Mutating an antibody Fv against a bacterial DUF5615 domain-containing protein

The target, a DUF5615 domain-containing protein, had this sequence: MLLDEDSQAKYLVNLLQAAGHDVVTVNLVGLMNRPDSVVLDYARQDQRVLLTRNCDDFHELHQTNPIHSGILAVYQNSDVAKNMSYQLIVKAIANLEAAEYKLNNQFVILNQWNY

The starting Fv had these chains: VH: DVQLQESGPSLVKPSQTLSLTCSVTGDSISNGAWSWIRKFPGNRLEYMGYVFGRGSASYNPSLKSRISITRDTSKNQYYLDLNSVTTEDTATYYCANFKLDYWGQGTLVTVSA VL: DIVLTQSPATLSVTPGNSVSLSCRASQSIGKVLHWYQQKSHESPRLLIKYSSQLESGIPSRFRGRGRGTRFRLSINSVETEDFGMYFCQQAQNSPSTFGGGTKLEIK

Structure prediction before any mutation:
């Protein structure tokens, strides 16, 4: 997985790694402050699923070129009490895997997989 | 609990634009994504598209040149516009949340001269 | 688009008997298949999500199974309230698509 600038909290990285995911961050690969298109192109070339909180920009990039290894978008609520916790993000990803969801070329609203 | 309600005209003439409103209560439409689905005579269902609460939309390619889905977060409403309708667009139109576990009651729209 | 083929188109059953409805996908969709019931003059109602997960408030006589391209909805001991249309839906690929439906009617 590649975590974008807004999704790379150390606690979330640790939770994802403990769940067995191969995690890199934009900070680790030197892509901080780069355009979202460059971040997505890196994920394409490295065949990584992208986790992002910058949903609208990556949704538009997806509609322009839908070929990638998957985009997991986490929508934030104006009421912060309703936001997905890091634990719920990990749970939602596990639910995707349990459903045998094919992430290739998909833009996924991860909030809908918290069940 | 989330409730959705469709409103708009029941009769539209060919070549005009079909315009519908979905009014949502029990949740803010700024959260998640919101769908339009239609059911043709003969029980065929078609997923038309959805809009994110912040305005980005995704459309069924079969409708791409004719469809627009928009929203107004201040009114907690989202909208369907379908341009250049024909009699083949006669259907019951439903609004629903993205998970499709909450549906409006549906509104029949007839396209006839 | 992923085509979902439901069979049979119509299924006649005496209340108290059990039935099984089929949904076949044109390509693998994992378990990302949902089942809906629609009675006359009502909106669709979600019954089963992700092939086998019963939606809250749905009776346990409904059961879903399958993965890949072949899925089934079973209703044990059909009740009179179960008659109506049943649709499957895939949510693996955009656009999401529905099957043509199975009408469950009294024999």
């Amino acid at each position: 997985m590649l975590l974008d600038e807004d999704s790379q909290a150390k606690y979330l990285v640790n939770l994802l790694q403990a769940a067995g995911h191969d995690v890199v961050t934009v900070n680790l690969v030197g892509l901080m402050n780069r355009p979202d298109s460059v971040v997505l192109d890196y994920a394409r070339q490295d065949q990584r699923v992208l986790l992002t909180r910058n949903c609208d920009d990556f949704h538009e990039l997806h509609q322009t070129n839908p070929i990638h290894s998957g985009i997991l978008a986490v929508y934030q609520n104006s009421d912060v009490a309703k936001n997905m916790s890091y634990q719920l993000i990990v749970k939602a990803i596990a639910n995707l895997e349990a459903a045998e969801y094919k992430l290739n070329n998909q833009f996924v609203i991860l909030n809908q997989w918290n069940y | 609990d989330v409730q959705l309600q469709e409103s708009g005209p029941s009769l539209v003439k060919p070549s005009q634009t079909l315009s519908l409103t979905c009014s949502v209560t029990g949740d803010s439409i700024s959260n998640g994504a919101w769908s339009w689905i239609r059911k043709f005579p003969g029980n065929r269902l078609e997923y038309m598209g959805y809009v994110f609460g912040r305005g980005s939309a995704s459309y069924n390619p079969s409708l791409k040149s004719r469809i627009s889905i928009t929203r107004d977060t201040s009114k907690n409403q989202y909208y369907l516009d379908l341009n250049s309708v024909t009699t083949e667009d006669t259907a019951t139109y439903y609004c629903a949340n993205f998970k499709l576990d909450y549906w409006g009651q549906g509104t029949l729209v007839t396209v006839s001269a | 688009d992923i085509v979902l083929t439901q069979s049979p188109a119509t299924l006649s059953v005496t209340p108290g008997n059990s039935v099984s409805l089929s949904c076949r996908a044109s390509q693998s969709i994992g378990k990302v298949l949902h089942w809906y019931q629609q009675k006359s003059h009502e909106s669709p109602r979600l019954l089963i999500k992700y092939s086998s997960q019963l939606e809250s408030g749905i009776p346990s006589r409904f059961r879903g199974r399958g993965r890949g391209t072949r899925f089934r909805l079973s209703i044990n001991s059909v009740e009179t309230e179960d008659f109506g249309m049943y649709f499957c839906q895939q949510a693996q690929n955009s656009p999401s698509t529905f099957g043509g439906g199975t009408k469950l009617e009294i024999k």

Residues are numbered sequentially along each chain, and those without a VH or VL label belong to the target. All structures and effects here were computed, and none was confirmed by experiment.

The site had two halves. In one, VH Phe52 lay against His59, Tyr75, Phe107 and Ile109, with neighbouring CDR-H2 residues reaching Asp56 and Gln63. In the other, the light chain covered the stretch from Ala99 to Lys102, along with Trp113 and Tyr115. CDR-H3 met Ile109 and Gln112 between them. Each design was built on, and compared with, the template: the best sequence up to that point.

VH Arg54Tyr + VL Gln92Leu probably left the Fv binding much less tightly. VH Arg54 had rested against acidic Asp56, while VL Gln92 had packed on Tyr101 and Lys102 and hydrogen-bonded to the Lys102 backbone. Tyrosine lacks the charge and leucine the amide, but with no reliable model of the complex, the causes could not be separated.

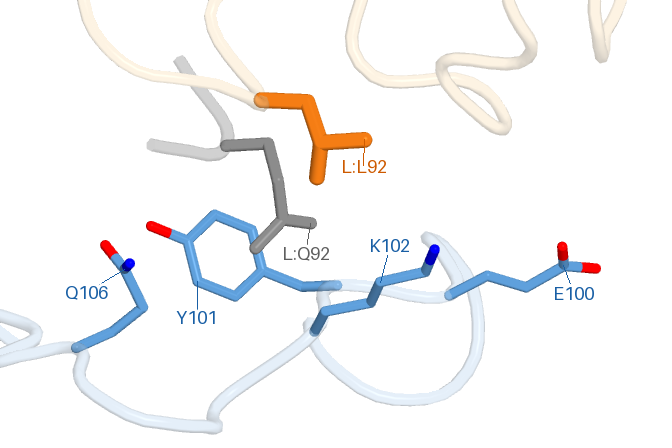
VL Gln92Leu near target Tyr101, Lys102 and Gln106, with the old side chain gray, the new one orange and target residues blue. Only one of the repeated predictions is pictured each time, with dashes for its possible hydrogen bonds; some don't hold up in repeat predictions, and the text doesn't count them.

Bearing VH Tyr50Ser + VH Phe98Tyr, the Fv was predicted to bind far less strongly. VH Tyr50 had grazed His59, and VH Phe98 had lain against Ile109 and Gln112. The binding mode became uncertain; losing one ring or adding a hydroxyl to the other could have been responsible.

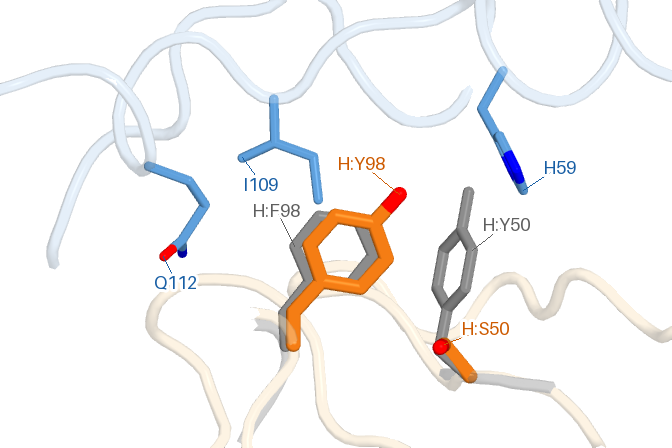
VH Tyr50Ser + VH Phe98Tyr, overlaid on the template's pose, with target His59, Ile109 and Gln112.

Predicted binding with VH Tyr50Leu + VH Ser56Ala worsened. Both positions faced His59, and alanine could not reproduce the hydrogen bond that VH Ser56 had made to it. This was a plausible cause, although the variant could not be placed with confidence.

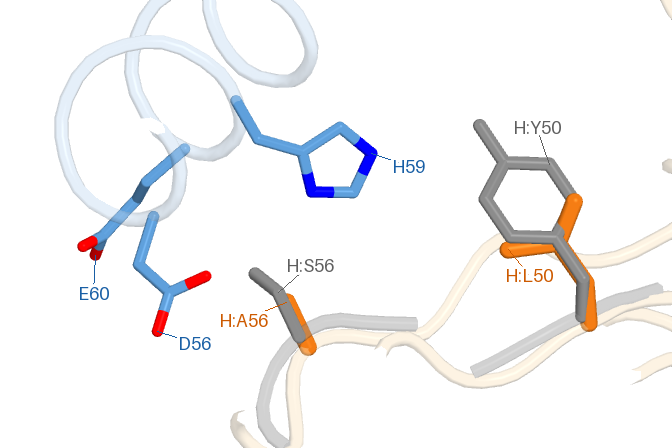
VH Tyr50Leu + VH Ser56Ala near target Asp56, His59 and Glu60.

Engineered into the template, VH Asp27Gly + VH Lys99Arg roughly preserved predicted binding. Neither residue at VH 27 made a steady contact, and arginine packed on Gln112 as lysine had. VH Ser56 lost its packing on His59, and the template was kept.

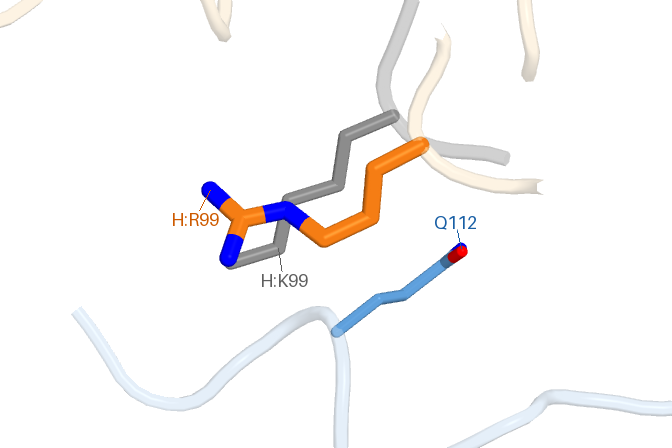
VH Lys99Arg beside target Gln112.

VL Gly30Asp + VL Tyr50Arg probably weakened binding greatly, and no dependable pose emerged. VL Gly30 had brushed Ala99 and Glu100, so aspartate may have brought like charges together. Arginine also put a charge where VL Tyr50 had met the rings of Trp113 and Tyr115.

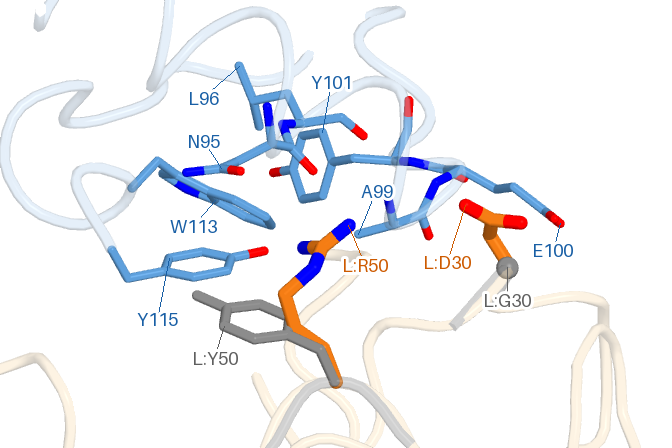
VL Gly30Asp + VL Tyr50Arg, overlaid on the template's pose, with target Ala99, Glu100, Trp113 and Tyr115.

Carrying VH Ser58Ala + VL Asn93Gln, the Fv was predicted to bind more strongly. Before and after, VH 58 only skimmed His59 and Gln63, and VL 93 only skimmed Gln106. The benefit may have been indirect: VH Tyr50 now packed on His59, VH Phe52 reached Asp56, and VH Ser56 gained a backbone hydrogen bond with Asp56, though VH Ala57 lost one with Gln63. This design became the template.

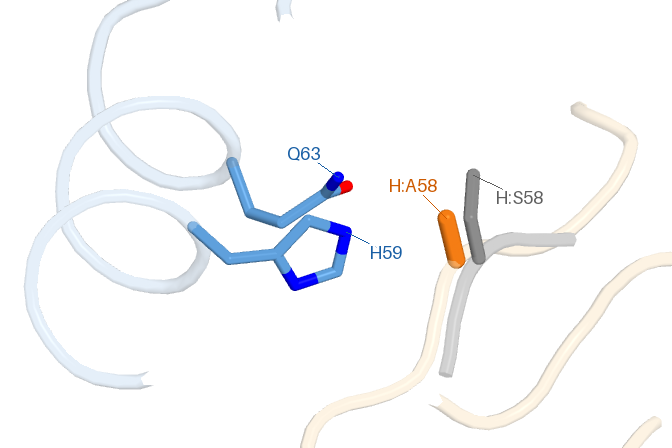
VH Ser58Ala near target His59 and Gln63.

Modelled binding with VH Phe52Glu + VH Arg54His declined. The VH Phe52 ring had touched Cys55, Asp56, His59, Tyr75, Phe107 and Ile109. Glutamate hydrogen-bonded to His59 and Tyr75, but gave up Cys55 and Phe107 and set its negative charge near Asp56. VH His54, meanwhile, left Asp56 for Tyr75. The new hydrogen bonds apparently could not offset the lost packing and the charge mismatch.

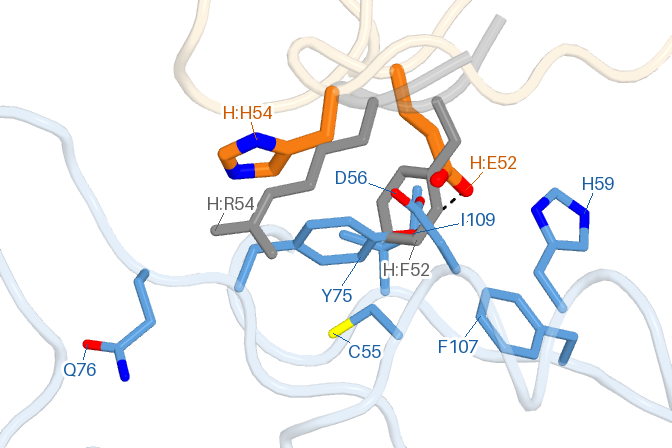
VH Phe52Glu + VH Arg54His among target Cys55, Asp56, His59, Tyr75, Phe107 and Ile109.

Introduced into the template, VH Phe52Val + VH Lys99Ile loosened predicted binding. Isoleucine kept the contact with Gln112, but valine reached only Tyr75, and VH Ser56 lost its backbone hydrogen bond with Asp56. Hydrophobicity without the ring's reach seemed insufficient at VH 52.

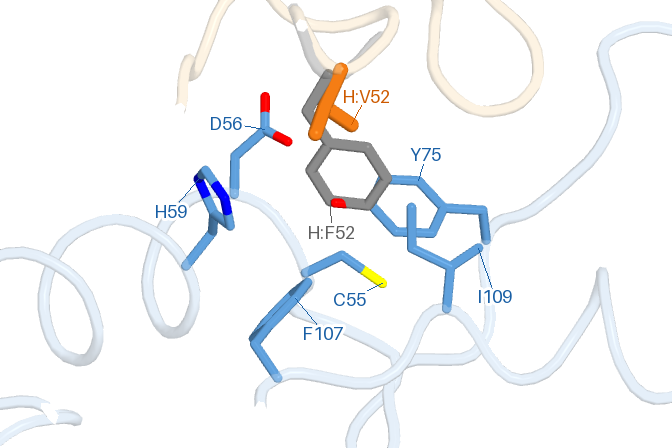
VH Phe52Val among target Cys55, His59, Tyr75, Phe107 and Ile109.

VH Ser56Thr + VL Val32Met probably left the Fv binding far less tightly. VH Ser56 had fitted against Asp56 and His59, and VL Val32 against Tyr101 and Trp113. Both replacements were larger and may have crowded their sites, but the model was too uncertain to show this.

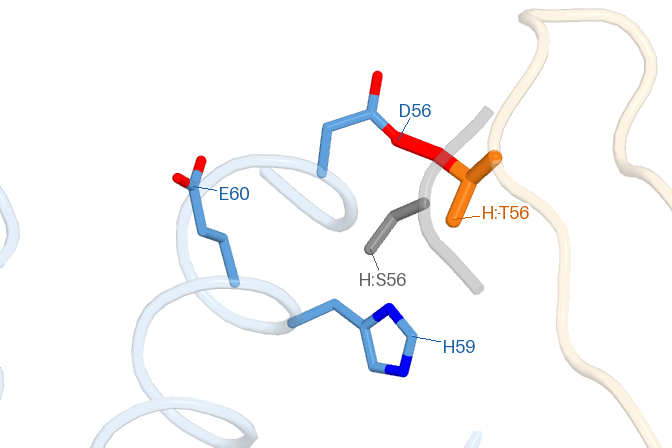
VH Ser56Thr near target Asp56, His59 and Glu60.

With VH Lys99Asn + VL Gln92Leu, the Fv was expected to bind much less strongly, and its position on the target was unresolved. Asparagine shortened the side chain facing Gln112, while leucine again removed the amide that bonded to the Lys102 backbone. Recurring in two poor designs made VL Gln92Leu a suspect.

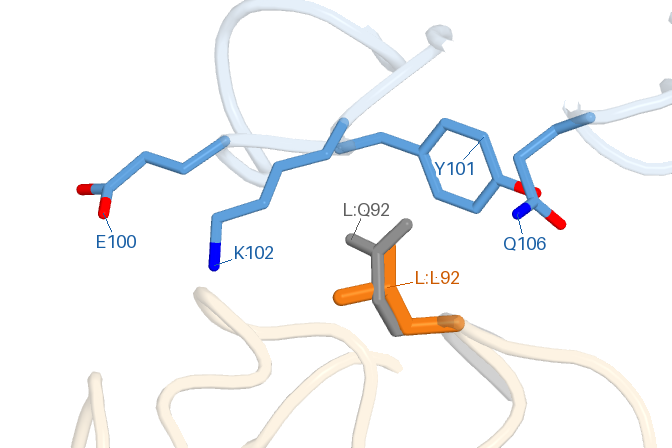
VL Gln92Leu, overlaid on the template's pose, near target Tyr101 and Lys102.

Predicted binding with VH Phe52Tyr + VL Gln92Phe fell sharply, leaving no trustworthy pose. An added hydroxyl may have fitted badly in the surroundings of VH Phe52, and phenylalanine at VL 92, like leucine, had no side-chain group to bond with Lys102.

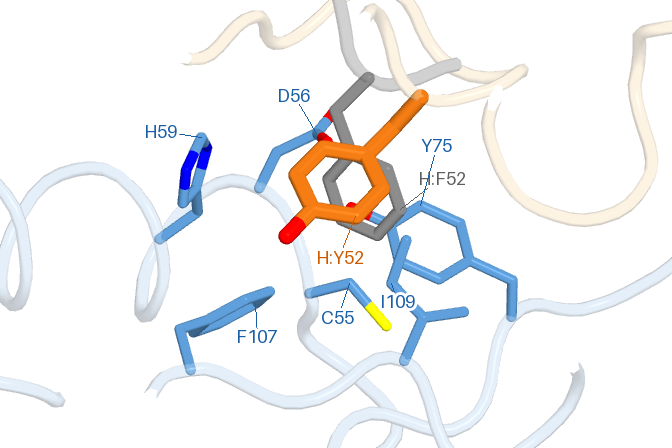
VH Phe52Tyr among target Cys55, Asp56, His59, Tyr75, Phe107 and Ile109.

Placed in the template, VH Asn31Leu + VH Ala58Ser greatly loosened modelled binding. VH Asn31 had hydrogen-bonded to Asn77 and Ser78, which a leucine side chain cannot do, and the second mutation reversed an earlier adopted change. Without a settled structure, either could have contributed.

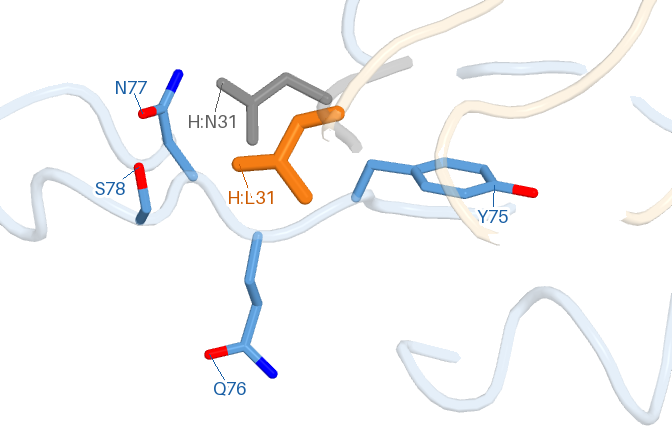
VH Asn31Leu beside target Tyr75, Gln76, Asn77 and Ser78.

VH Tyr50Asp + VL Gly30Glu probably weakened binding severely. VH Tyr50 had both packed on and hydrogen-bonded to His59, and aspartate offered much less reach. Glutamate placed another acid near Glu100. Both explanations remained tentative, since no convincing complex was obtained.

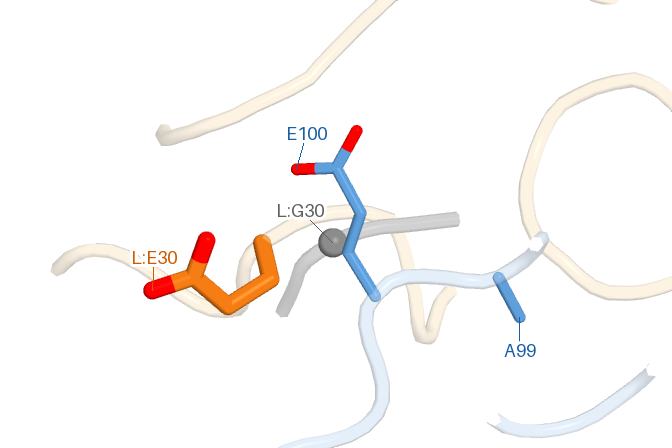
VL Gly30Glu near target Ala99 and Glu100.

Bearing VH Asn31Asp + VH Arg54Lys, the Fv was predicted to bind more strongly. VH Asp31 lost the hydrogen bond to Asn77 but kept those to the side chain and backbone of Ser78, and packed on both residues. VH Lys54 retained arginine's contacts with Asp56, while VH Phe52 lost its own. A carboxylate may be a better acceptor for Ser78, though neither mutation was tested alone. This design became the template.

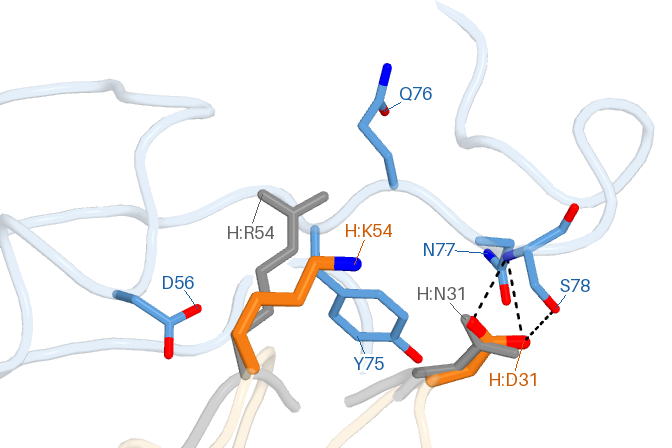
VH Asn31Asp + VH Arg54Lys near target Asp56, Asn77 and Ser78.

Computed binding with VH Phe98Asn + VL Tyr50Val improved. VH Asn98 made only glancing contact with Ile109 and Gln112, where phenylalanine had packed. VL Val50 exchanged Trp113 and Tyr115 for Ala99, and framework VL Lys49 took up packing on Tyr115. Smaller side chains may have let the surfaces settle together, but the contacts did not clearly explain the gain. Both mutations joined the template.

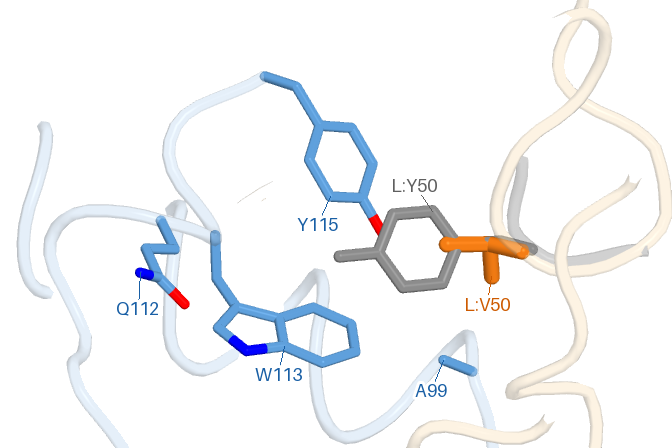
VL Tyr50Val with target Ala99, Gln112, Trp113 and Tyr115.

Engineered into this template, VH Ser56Gln + VL Gln92Glu greatly loosened predicted binding. VH Gln56 packed on Asp56 but lost serine's hydrogen bonds with Asp56 and His59, and VH Tyr50 stopped packing on His59. VL Glu92 still bonded to the Lys102 backbone and gained a backbone hydrogen bond with Gln106, but left Tyr101. Loosened holds on His59 and Tyr101 were the likeliest causes.

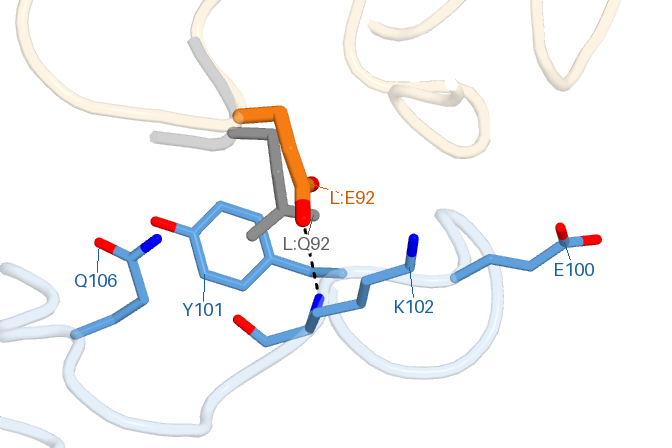
VL Gln92Glu near target Tyr101, Lys102 and Gln106.

VL Gln53Thr + VL Gln92Leu probably left the Fv binding much less tightly. Threonine packed on Tyr115 as glutamine had. VL Leu92 packed on Tyr101 and made a backbone hydrogen bond with it, but lost all contact with Lys102, and VL Lys31 slipped off Glu100. This again pointed to the VL Gln92 amide.

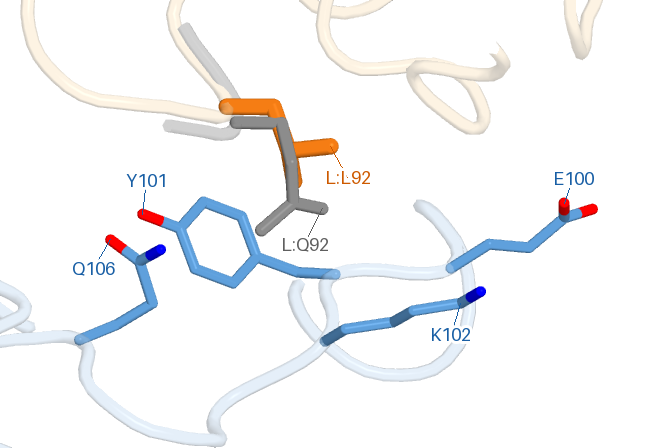
VL Gln92Leu near target Glu100, Tyr101 and Lys102.

Carrying VH Lys99Asn + VL Gln53Ile, the Fv was predicted to bind with about the same strength. The new residues kept the contacts with Gln112 and Tyr115, respectively, and VH Phe52 regained Tyr75. Tolerance at both positions suggested that VL Gln92Leu had caused the losses when paired with mutations there. The template was retained.

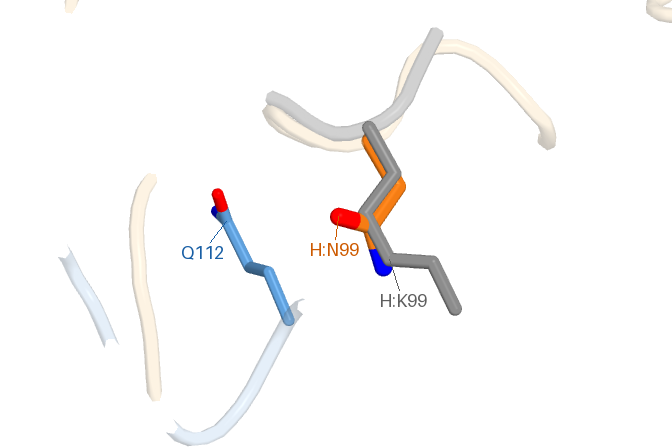
VH Lys99Asn beside target Gln112.

The best design overall combined VH Asn31Asp + Arg54Lys + Ser58Ala + Phe98Asn with VL Tyr50Val + Asn93Gln. Its interface was modelled confidently, and it was predicted to bind far better than the starting Fv.

Its sequence was: VH: DVQLQESGPSLVKPSQTLSLTCSVTGDSISDGAWSWIRKFPGNRLEYMGYVFGKGSAAYNPSLKSRISITRDTSKNQYYLDLNSVTTEDTATYYCANNKLDYWGQGTLVTVSA VL: DIVLTQSPATLSVTPGNSVSLSCRASQSIGKVLHWYQQKSHESPRLLIKVSSQLESGIPSRFRGRGRGTRFRLSINSVETEDFGMYFCQQAQQSPSTFGGGTKLEIK

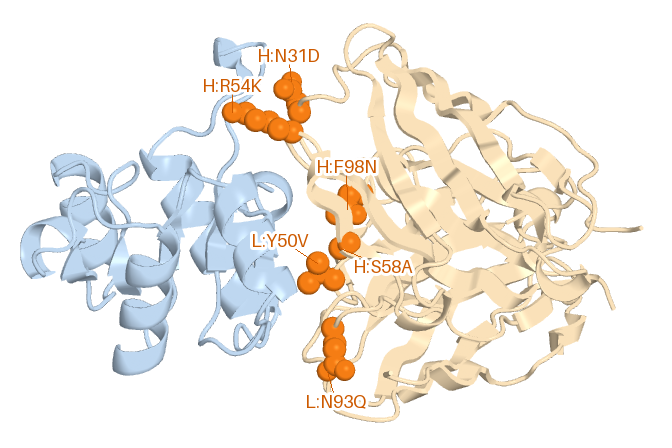
The final complex, with the target pale blue, the Fv pale orange and mutated side chains as orange spheres.

The predictions favored an interface carried by CDR-H2 and VL 92. They preferred phenylalanine at VH 52 against Cys55, His59, Phe107 and Ile109, tyrosine at VH 50 and a small serine at VH 56 to hydrogen-bond with His59, and a basic residue at VH 54 beside Asp56. Glutamine at VL 92 suited Tyr101 and the Lys102 backbone, and a short polar acceptor at VH 31 suited Ser78. The best model also had salt bridges from VH Asp27 to Lys82 and from VL Arg67 to Glu100. Smaller residues at VH 98 and VL 50 were favored as a pair, while VH 99 and VL 53 tolerated varied side chains.

Because mutations came in pairs, the warnings are inferences. The predictions argued against acids near Asp56 or Glu100, hydrophobic residues at VL 92 or VH 31, larger side chains at VH 56, and replacing the ring at VH 50 or VH 52.